The target is an acyl-CoA thioesterase from a Verrucomicrobiota bacterium, and the sequence used here may be one domain of the protein. The site combines a strand near the N-terminus, with its neighboring loop, and exposed parts of two helices. The binder is a 69-residue minibinder. All structures and binding outcomes here are computed predictions, not laboratory measurements.

Target sequence: MRFNPAMFCHRMRVTYADCTIGNHVYYSRYLDFLEAARGELFRSLGHPFLAWQERGVIFPVLEARLRYHQPARYDDELAVHIEVAALRRAFLTLAYRVERAADGALLLEAETRHVCTSLDEKPRRIPPELADALEPHWRPIAEPLHDPPTEIED

Starting binder sequence: MEELIELVREIVEQGRRLGASQLRSTGDPEAAAAYQKKYQDVRHRNASKRLPPEQREAFARLYEEAVAQ

Predicted complex (target, then binder):
């Protein structure tokens, strides 16, 4: 199969700590998987969240939307794909697809919306060097679910 | 000129870090290299559009030299 590097990918393996007794990943555990992918993307860009926090810049989550398709199970290897769905002056929306590596099954689709703030959580502009670094991962989303889009006034 | 060199270096280094991360994640050297190249090319193109037209040719040459290494 020909390679198509469409999205940044973070790989991880489901452990017993992630699962209910019925061998399904507990629904809220996926949020931690998304966080790991987000952290790895920023770290790989040379812009780890800790460095921004030390400079007084943080990115609180305002909203998380998750759509569950199939359960992940103990010992599944997950491919967590992440891209930038919206990049605004002070707002960043990330989109995720979680797939089982073994069979390519789509397990979960998600979005998180973030606001760039100072440490006291007052909104501020995303630092230009970070916005520039994120821009190549920006892809148009096909059907946004009530995101604040740039073209809302058409 | 020195600003163009620093920008090229930033783009190349970011792409190399991302490529290394993707190699660790996927274990696929060809896929990781393709990801790196795509990131660097898009980043370079976007940065070039923001430059004055008279600087774009020099920027392209610096980029080509840097990615060839």
């Amino acid at each position: 199969m020909r390679f198509n590097p469409a999205m940044f990918c973070h790989r991880m393996r489901v452990t017993y700590a992630d699962c209910t007794i019925g061998n399904h990943v507990y629904y809220s555990r996926y949020l931690d998987f998304l966080e790991a992918a987000r952290g790895e993307l920023f770290r790989s860009l040379g812009h780890p969240f800790l460095a921004w926090q030390e400079r007084g810049v943080i990115f609180p989550v305002l909203e998380a939307r998750l759509r569950y398709h199939q359960p992940a199970r103990y010992d599944d290897e997950l491919a967590v794909h992440i891209e930038v769905a919206a990049l605004r002056r002070a707002f960043l929306t990330l989109a995720y697809r979680v797939e089982r590596a073994a069979d390519g099954a789509l397990l979960l689709e998600a979005e998180t919306r973030h606001v760039c703030t100072s440490l006291d959580e007052k909104p501020r502009r995303i630092p230009p060097e970070l916005a520039d670094a994120l821009e190549p991962h920006w892809r148009p989303i096909a059907e946004p679910l009530h995101d604040p889009p740039t073209e809302i006034e058409d | 000129m020195e600003e163009l060199i620093e920008l090229v270096r930033e783009i190349v280094e970011q792409g190399r870090r991302l490529g290394a991360s993707q190699l660790r994640s996927t274990g696929d050297p060809e896929a990781a290299a393709a990801y790196q190249k795509k990131y660097q090319d898009v980043r370079h193109r976007n940065a070039s559009k923001r430059l004055p037209p008279e600087q774009r040719e020099a920027f392209a040459r610096l980029y080509e030299e840097a990615v060839a290494q």

In the starting model, the binder's first helix lies across target F8, C9, S44 and L45. Binder L18 supplies nonpolar contact, Q14, R17, Q22 and S25 make hydrogen bonds to the target backbone, and R24 forms a salt bridge with target E40. From the second helix, binder Y35 and Y39 reach target H137 and the residues around it, V42 and R43 rest against target P136, and R50 pairs with target D132 and E135. Every mutation below is in the binder and is made on the best design so far.

The first round combines A31→L and R50→Y, both in the second helix, and the predicted binding call is a large loss. Binder A31 has no steady contact with the target, while R50 forms salt bridges with target D132 and E135. Tyrosine cannot supply that positive charge, which is a plausible cost, but the larger side chain at position 31 may also contribute. The variant has no reliable placement on the target, so its contacts cannot settle the question. The starting design stays.

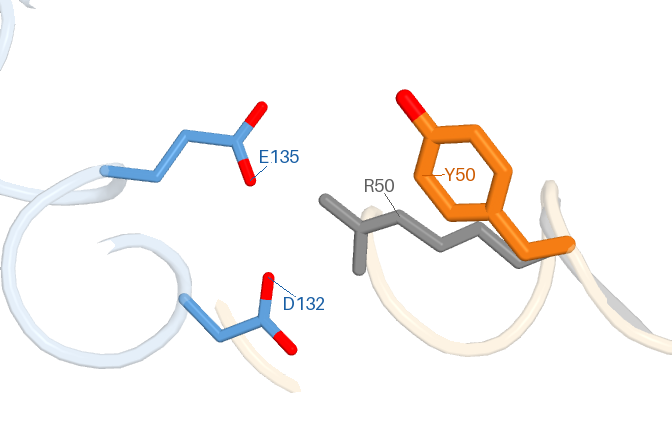
R50→Y near target D132 and E135, with the variant overlaid on the earlier pose, the old side chain gray, the new one orange and target residues blue. The close-ups each come from a single predicted structure, whose polar contacts are dashed; a bond that most other predictions lack is treated as absent in the text.

The next round tests A31→K alone, and its predicted effect on binding is strongly unfavorable. A small residue that makes no lasting contact becomes a long, positively charged one, and the modelled complex becomes uncertain. No lost contact of the alanine accounts for this. The mutation is not carried into the next round.

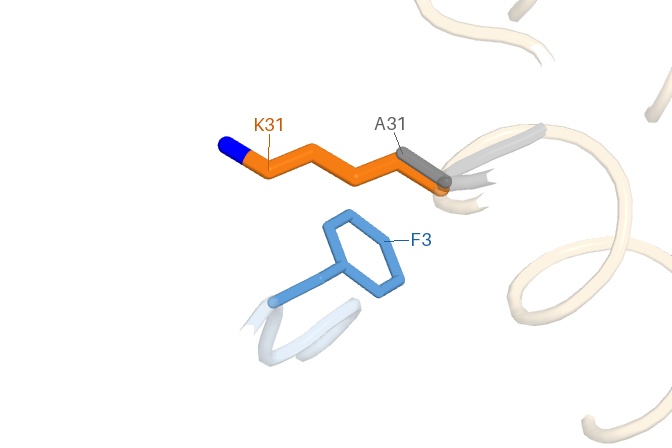
A31→K near target F3, with the variant overlaid on the earlier pose.

For A34→Q, the computed verdict is neutral. Neither alanine nor glutamine at this second-helix position holds a steady contact with the target. There appears to be room for a longer polar side chain, but nothing for it to engage, and A34 is retained.

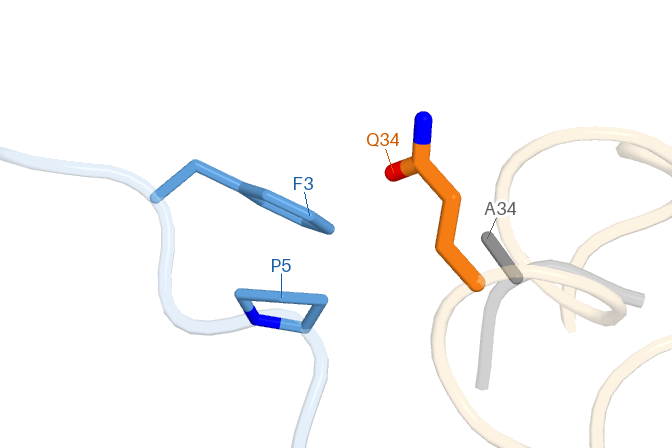
A34→Q beside target F3 and P5.

Compared with the best design so far, the binder carrying Q14→R and Y35→A shows a large loss of predicted affinity. Binder Q14 hydrogen-bonds to the backbone of target L45. Binder Y35 lies against target M7 and F8 and hydrogen-bonds to H137, so one side chain links two separate stretches of the target. Alanine can provide neither the ring nor the hydroxyl, making it a likely source of the loss, though the arginine is not tested separately. No dependable pose emerges, and both mutations are dropped.

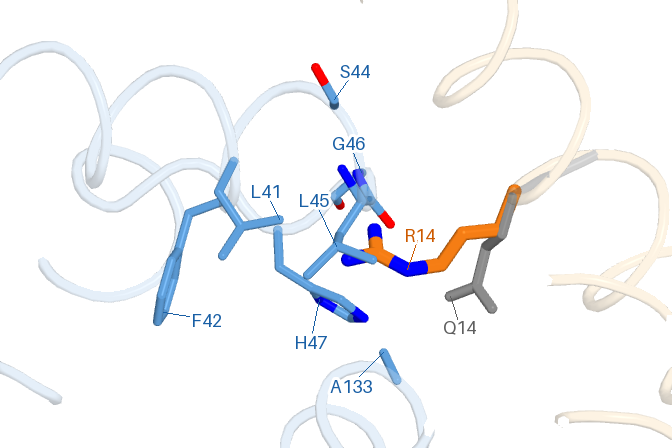
Q14→R near target S44, L45 and G46, with the variant overlaid on the earlier pose.

The calculations indicate that L18→K strongly disfavors complex formation. Binder L18 sits in the first helix against target F8, S44 and L45, a largely nonpolar patch. Lysine would bring a charge into that patch, where shedding its water is costly, and would give up leucine's branched shape. Either could explain why the model no longer settles on a binding position. Leucine stays.

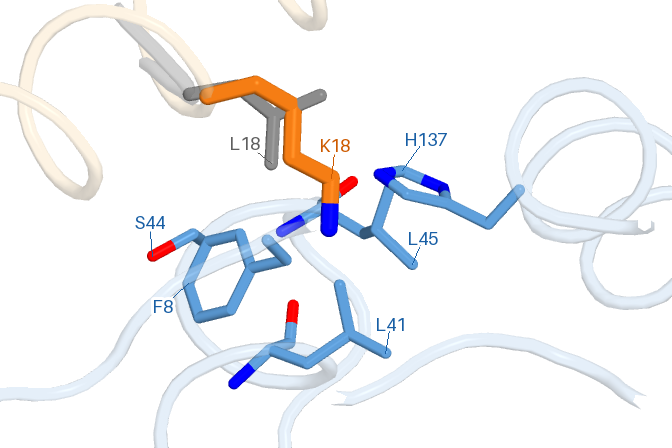
L18→K near target F8, S44 and L45, with the variant overlaid on the earlier pose.

The predicted binding call for T26→L is a gain. Binder T26, at the end of the first helix, makes no steady contact, whereas leucine reaches target C9. The longer nonpolar side chain probably helps by covering more of the strand to which binder Q22 and S25 already hydrogen-bond. This variant becomes the best design so far, and L26 is carried forward.

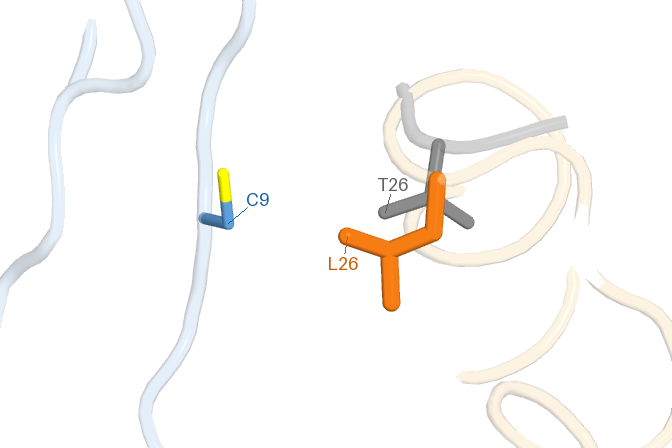
T26→L beside target C9.

The following round pairs L18→M with R43→H, and the expected effect on binding is strongly unfavorable. Binder L18 occupies the patch at target F8, S44 and L45, and binder R43 lies along target D132, A133 and P136. Methionine is still nonpolar but is unbranched and more flexible, while histidine is shorter than arginine and usually uncharged. Either could loosen the fit, and the variant's placement is too uncertain to tell which. Neither is kept.

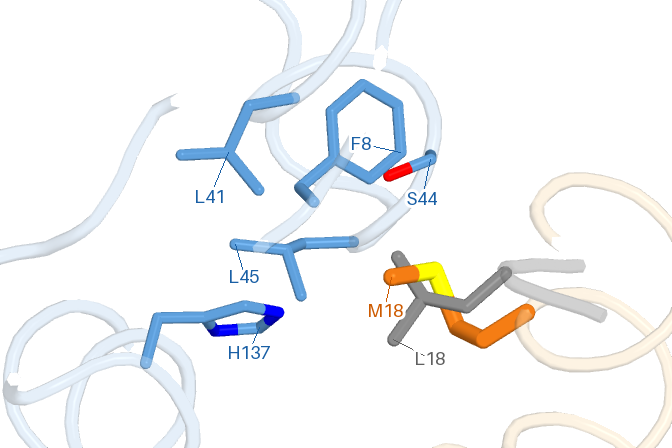
L18→M among target F8, L41, S44, L45 and H137.

For R17→M with R50→Q, the computed verdict is a large loss. Binder R17 hydrogen-bonds to the backbone of target S44 and leans on S44 and G46, and methionine has no side-chain donor to replace that bond. Glutamine at position 50 can hydrogen-bond but cannot form salt bridges with target D132 and E135. The pair thus removes polar attachments from both helices, and the model finds no convincing complex. The blame cannot be divided, and both arginines stay.

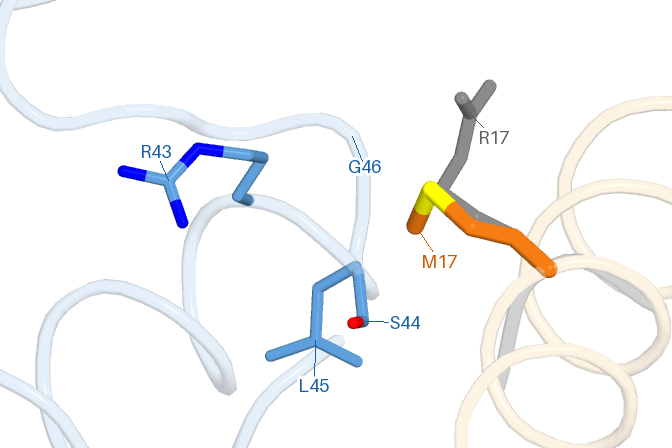
R17→M near target S44 and G46, with the variant overlaid on the earlier pose.

Relative to the best design so far, the binder carrying R17→D and R24→K has much lower predicted affinity. Aspartate is short and negative, a poor partner for the backbone oxygens exposed where the target helix ends around S44. Lysine keeps the charge that binder R24 offers to target E40, although with less reach and different hydrogen-bond geometry. The aspartate is the more drastic change, but with no trustworthy pose its role remains an inference. The pair is set aside.

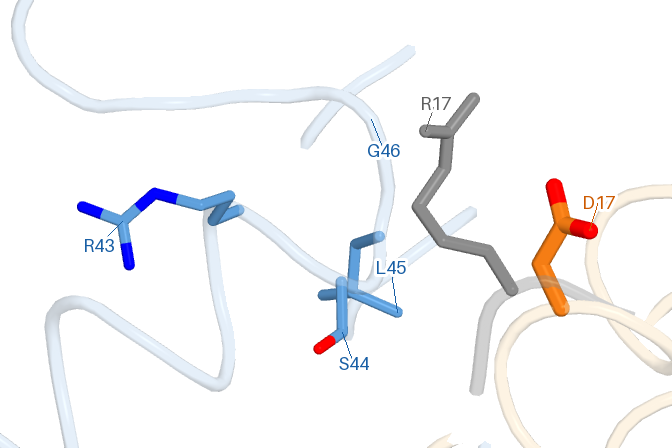
R17→D beside target R43, S44, L45 and G46.

The calculations indicate that L18→V with S25→D disfavors complex formation. Valine is shorter than leucine and less suited to a helix, so it may underfill the patch at target F8, S44 and L45. Binder S25 hydrogen-bonds to the backbone of target C9, and aspartate is ordinarily unable to act as a donor in its place. The new contacts cannot be read with confidence, and neither mutation is isolated. Both original residues remain.

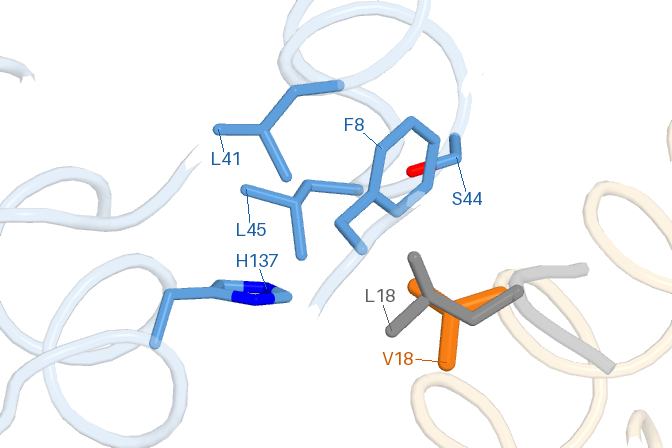
L18→V among target F8, L41, S44, L45 and H137.

The predicted binding call for L26→F with Y35→V is a large loss. Binder L26 touches target C9, while Y35, in this background, contacts target A6 and F8 and hydrogen-bonds to H137. Phenylalanine may be too bulky for the first spot, and valine lacks the reach and hydroxyl for the second. The complex is again poorly defined. Both replacements of Y35 accompany large predicted losses, which suggests that it matters, though each comes with another mutation. The best design so far is unchanged.

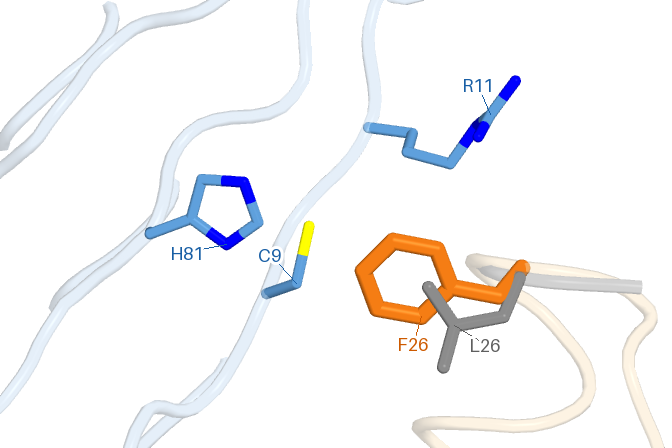
L26→F beside target C9, R11 and H81.

The next round makes V42→P, with a strongly unfavorable predicted effect on binding. Binder V42 sits within the second helix and rests on target P136. Proline lacks the backbone hydrogen that a helix needs and tends to kink it, so it probably disturbs the neighboring contact residues as well. The variant has no well-defined position on the target, and valine is retained.

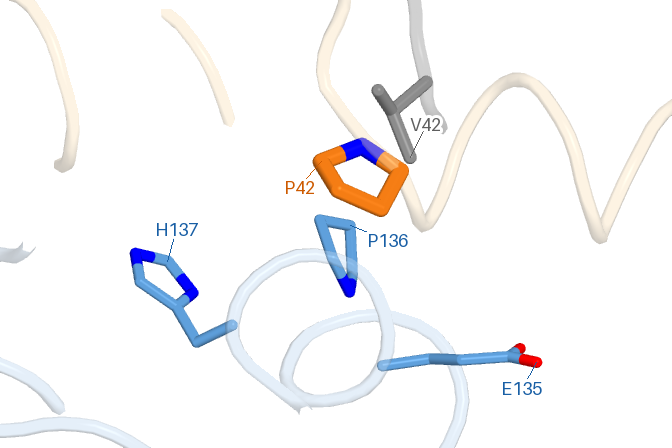
V42→P near target E135, P136 and H137, with the variant overlaid on the earlier pose.

For R17→A, the computed verdict is a loss. Alanine makes no steady contact, giving up arginine's hydrogen bond to the backbone of target S44 and its contact with S44 and G46. Elsewhere, binder L18 leaves target F8 and binder Y39 loses its hydrogen bond to the backbone of target A133. New contacts from binder Y35 to target H137 and from binder N46 to target E135 apparently do not compensate. This single mutation suggests that R17 helps seat the first helix in this design, and the arginine stays.

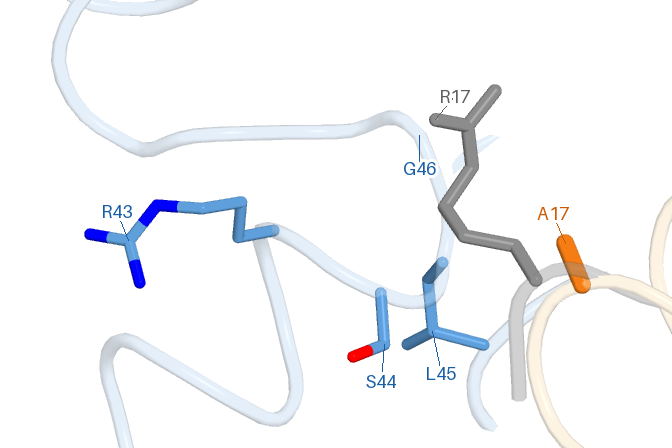
R17→A beside target R43, S44, L45 and G46.

Compared with the best design so far, the binder carrying A31→K and D41→E shows a large gain in predicted affinity. Binder K31 now lies against target F3, where its hydrocarbon stem can cover an aromatic ring that alanine does not reach. Position 41 has no steady target contact before or after. The first helix also adjusts: binder Q14 gains contact with target L45 and a hydrogen bond to the backbone of S44, and binder Q22 gains contact with target C9. Meanwhile, binder R17 stops leaning on target S44 and G46, and binder L18 leaves target F8.

A31→K alone gives a large predicted loss in the starting design, so lysine cannot simply take the credit. Its value may depend on L26, on E41 or on both, and the contacts do not say which. Both mutations are carried forward.

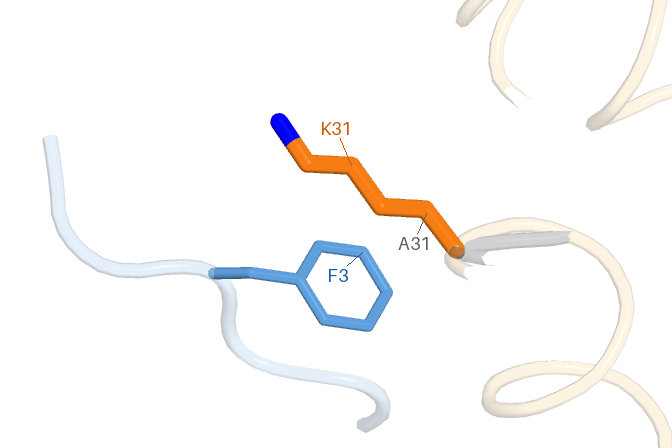
A31→K beside target F3, with the old binder overlaid on the new pose.

The calculations indicate that S21→N with K38→N favors complex formation. Position 21 only grazes target F8 and S44, with either side chain. Binder K38 contacts target P5, and asparagine keeps that contact, adds target P140 and hydrogen-bonds to the backbone of target P136. Binder V42 also reaches target I141, while binder Q14 loses its contact with target L45. A compact amide seems well suited to this proline-rich surface, where backbone oxygens are available as partners. The contacts point toward N38, but the pair is never separated. It becomes part of the best design so far.

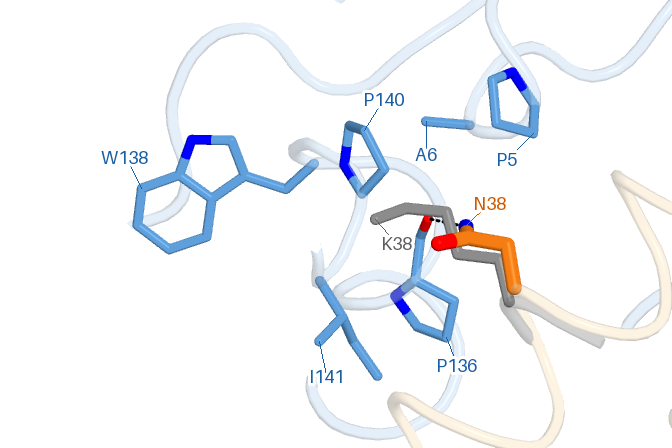
K38→N among target P5, P136, P140 and I141.

The predicted binding call for K31→E is a large loss. Glutamate still touches target F3, so contact alone is not enough. An aromatic face generally suits a positive charge better than a negative one, which may be part of the reason. Binder N38 also loses its bond to the backbone of target P136 and its contact with P140, and binder S25 no longer lies against target C9. Binder R17, L18 and N21 gain contacts around target S44 and F8, suggesting a shift toward a less favorable fit. K31 is kept.

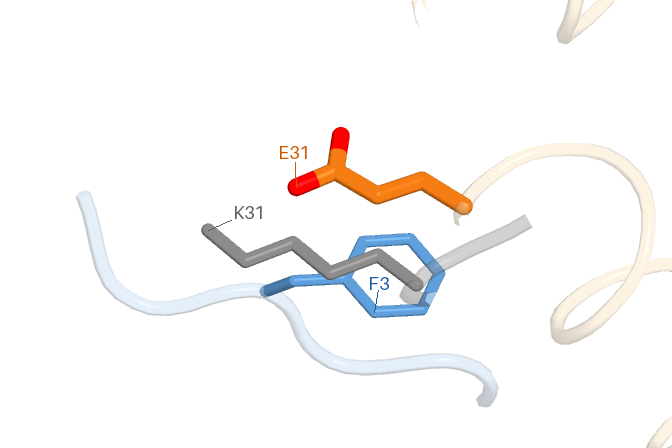
K31→E beside target F3.

The best design overall carries S21→N, T26→L, A31→K, K38→N and D41→E. Its predicted binding is much better than that of the starting design, and its interface is modelled with confidence.

Final binder sequence: MEELIELVREIVEQGRRLGANQLRSLGDPEKAAAYQKNYQEVRHRNASKRLPPEQREAFARLYEEAVAQ

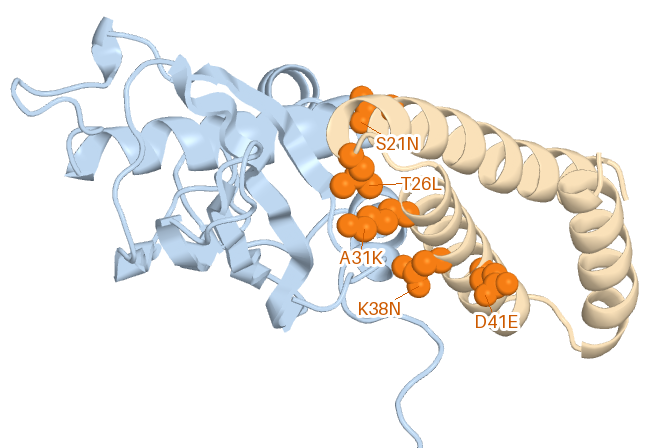
The final complex, with the target pale blue, the binder pale orange and the side chains that differ from the start shown as orange spheres.

For this target, the predictions favor a binder that covers the N-terminal region while holding the surface around P136 and H137. On the first helix, they favor leucine at position 18 against target S44 and L45, hydrogen-bonding side chains at 22 and 25 for the backbone of target C9, and leucine at 26 against target C9 and F3. Arginine at 17 is favored over alanine in an intermediate design, although it is not among the final steady contacts.

On the second helix, the predictions favor lysine at 31 against target F3, with L26 and E41 present, and tyrosine at 35 spanning target M7, F8 and H137. In the final model, binder N38 bonds to the backbone of target P136, binder Y39, V42 and R43 surround that proline, and binder V42 and R45 cover target I141. Binder N46 hydrogen-bonds to target E135, and binder R50 supplies a positive charge for target D132.

The clearest things to avoid, according to the predictions, are lysine at 18, glutamate at 31 and proline at 42. Shrinking Y35 or removing the charge at 50 also looks unfavorable, though that evidence comes only from paired mutations. Position 31 shows that a mutation disfavored in one background can belong to the best predicted design in another.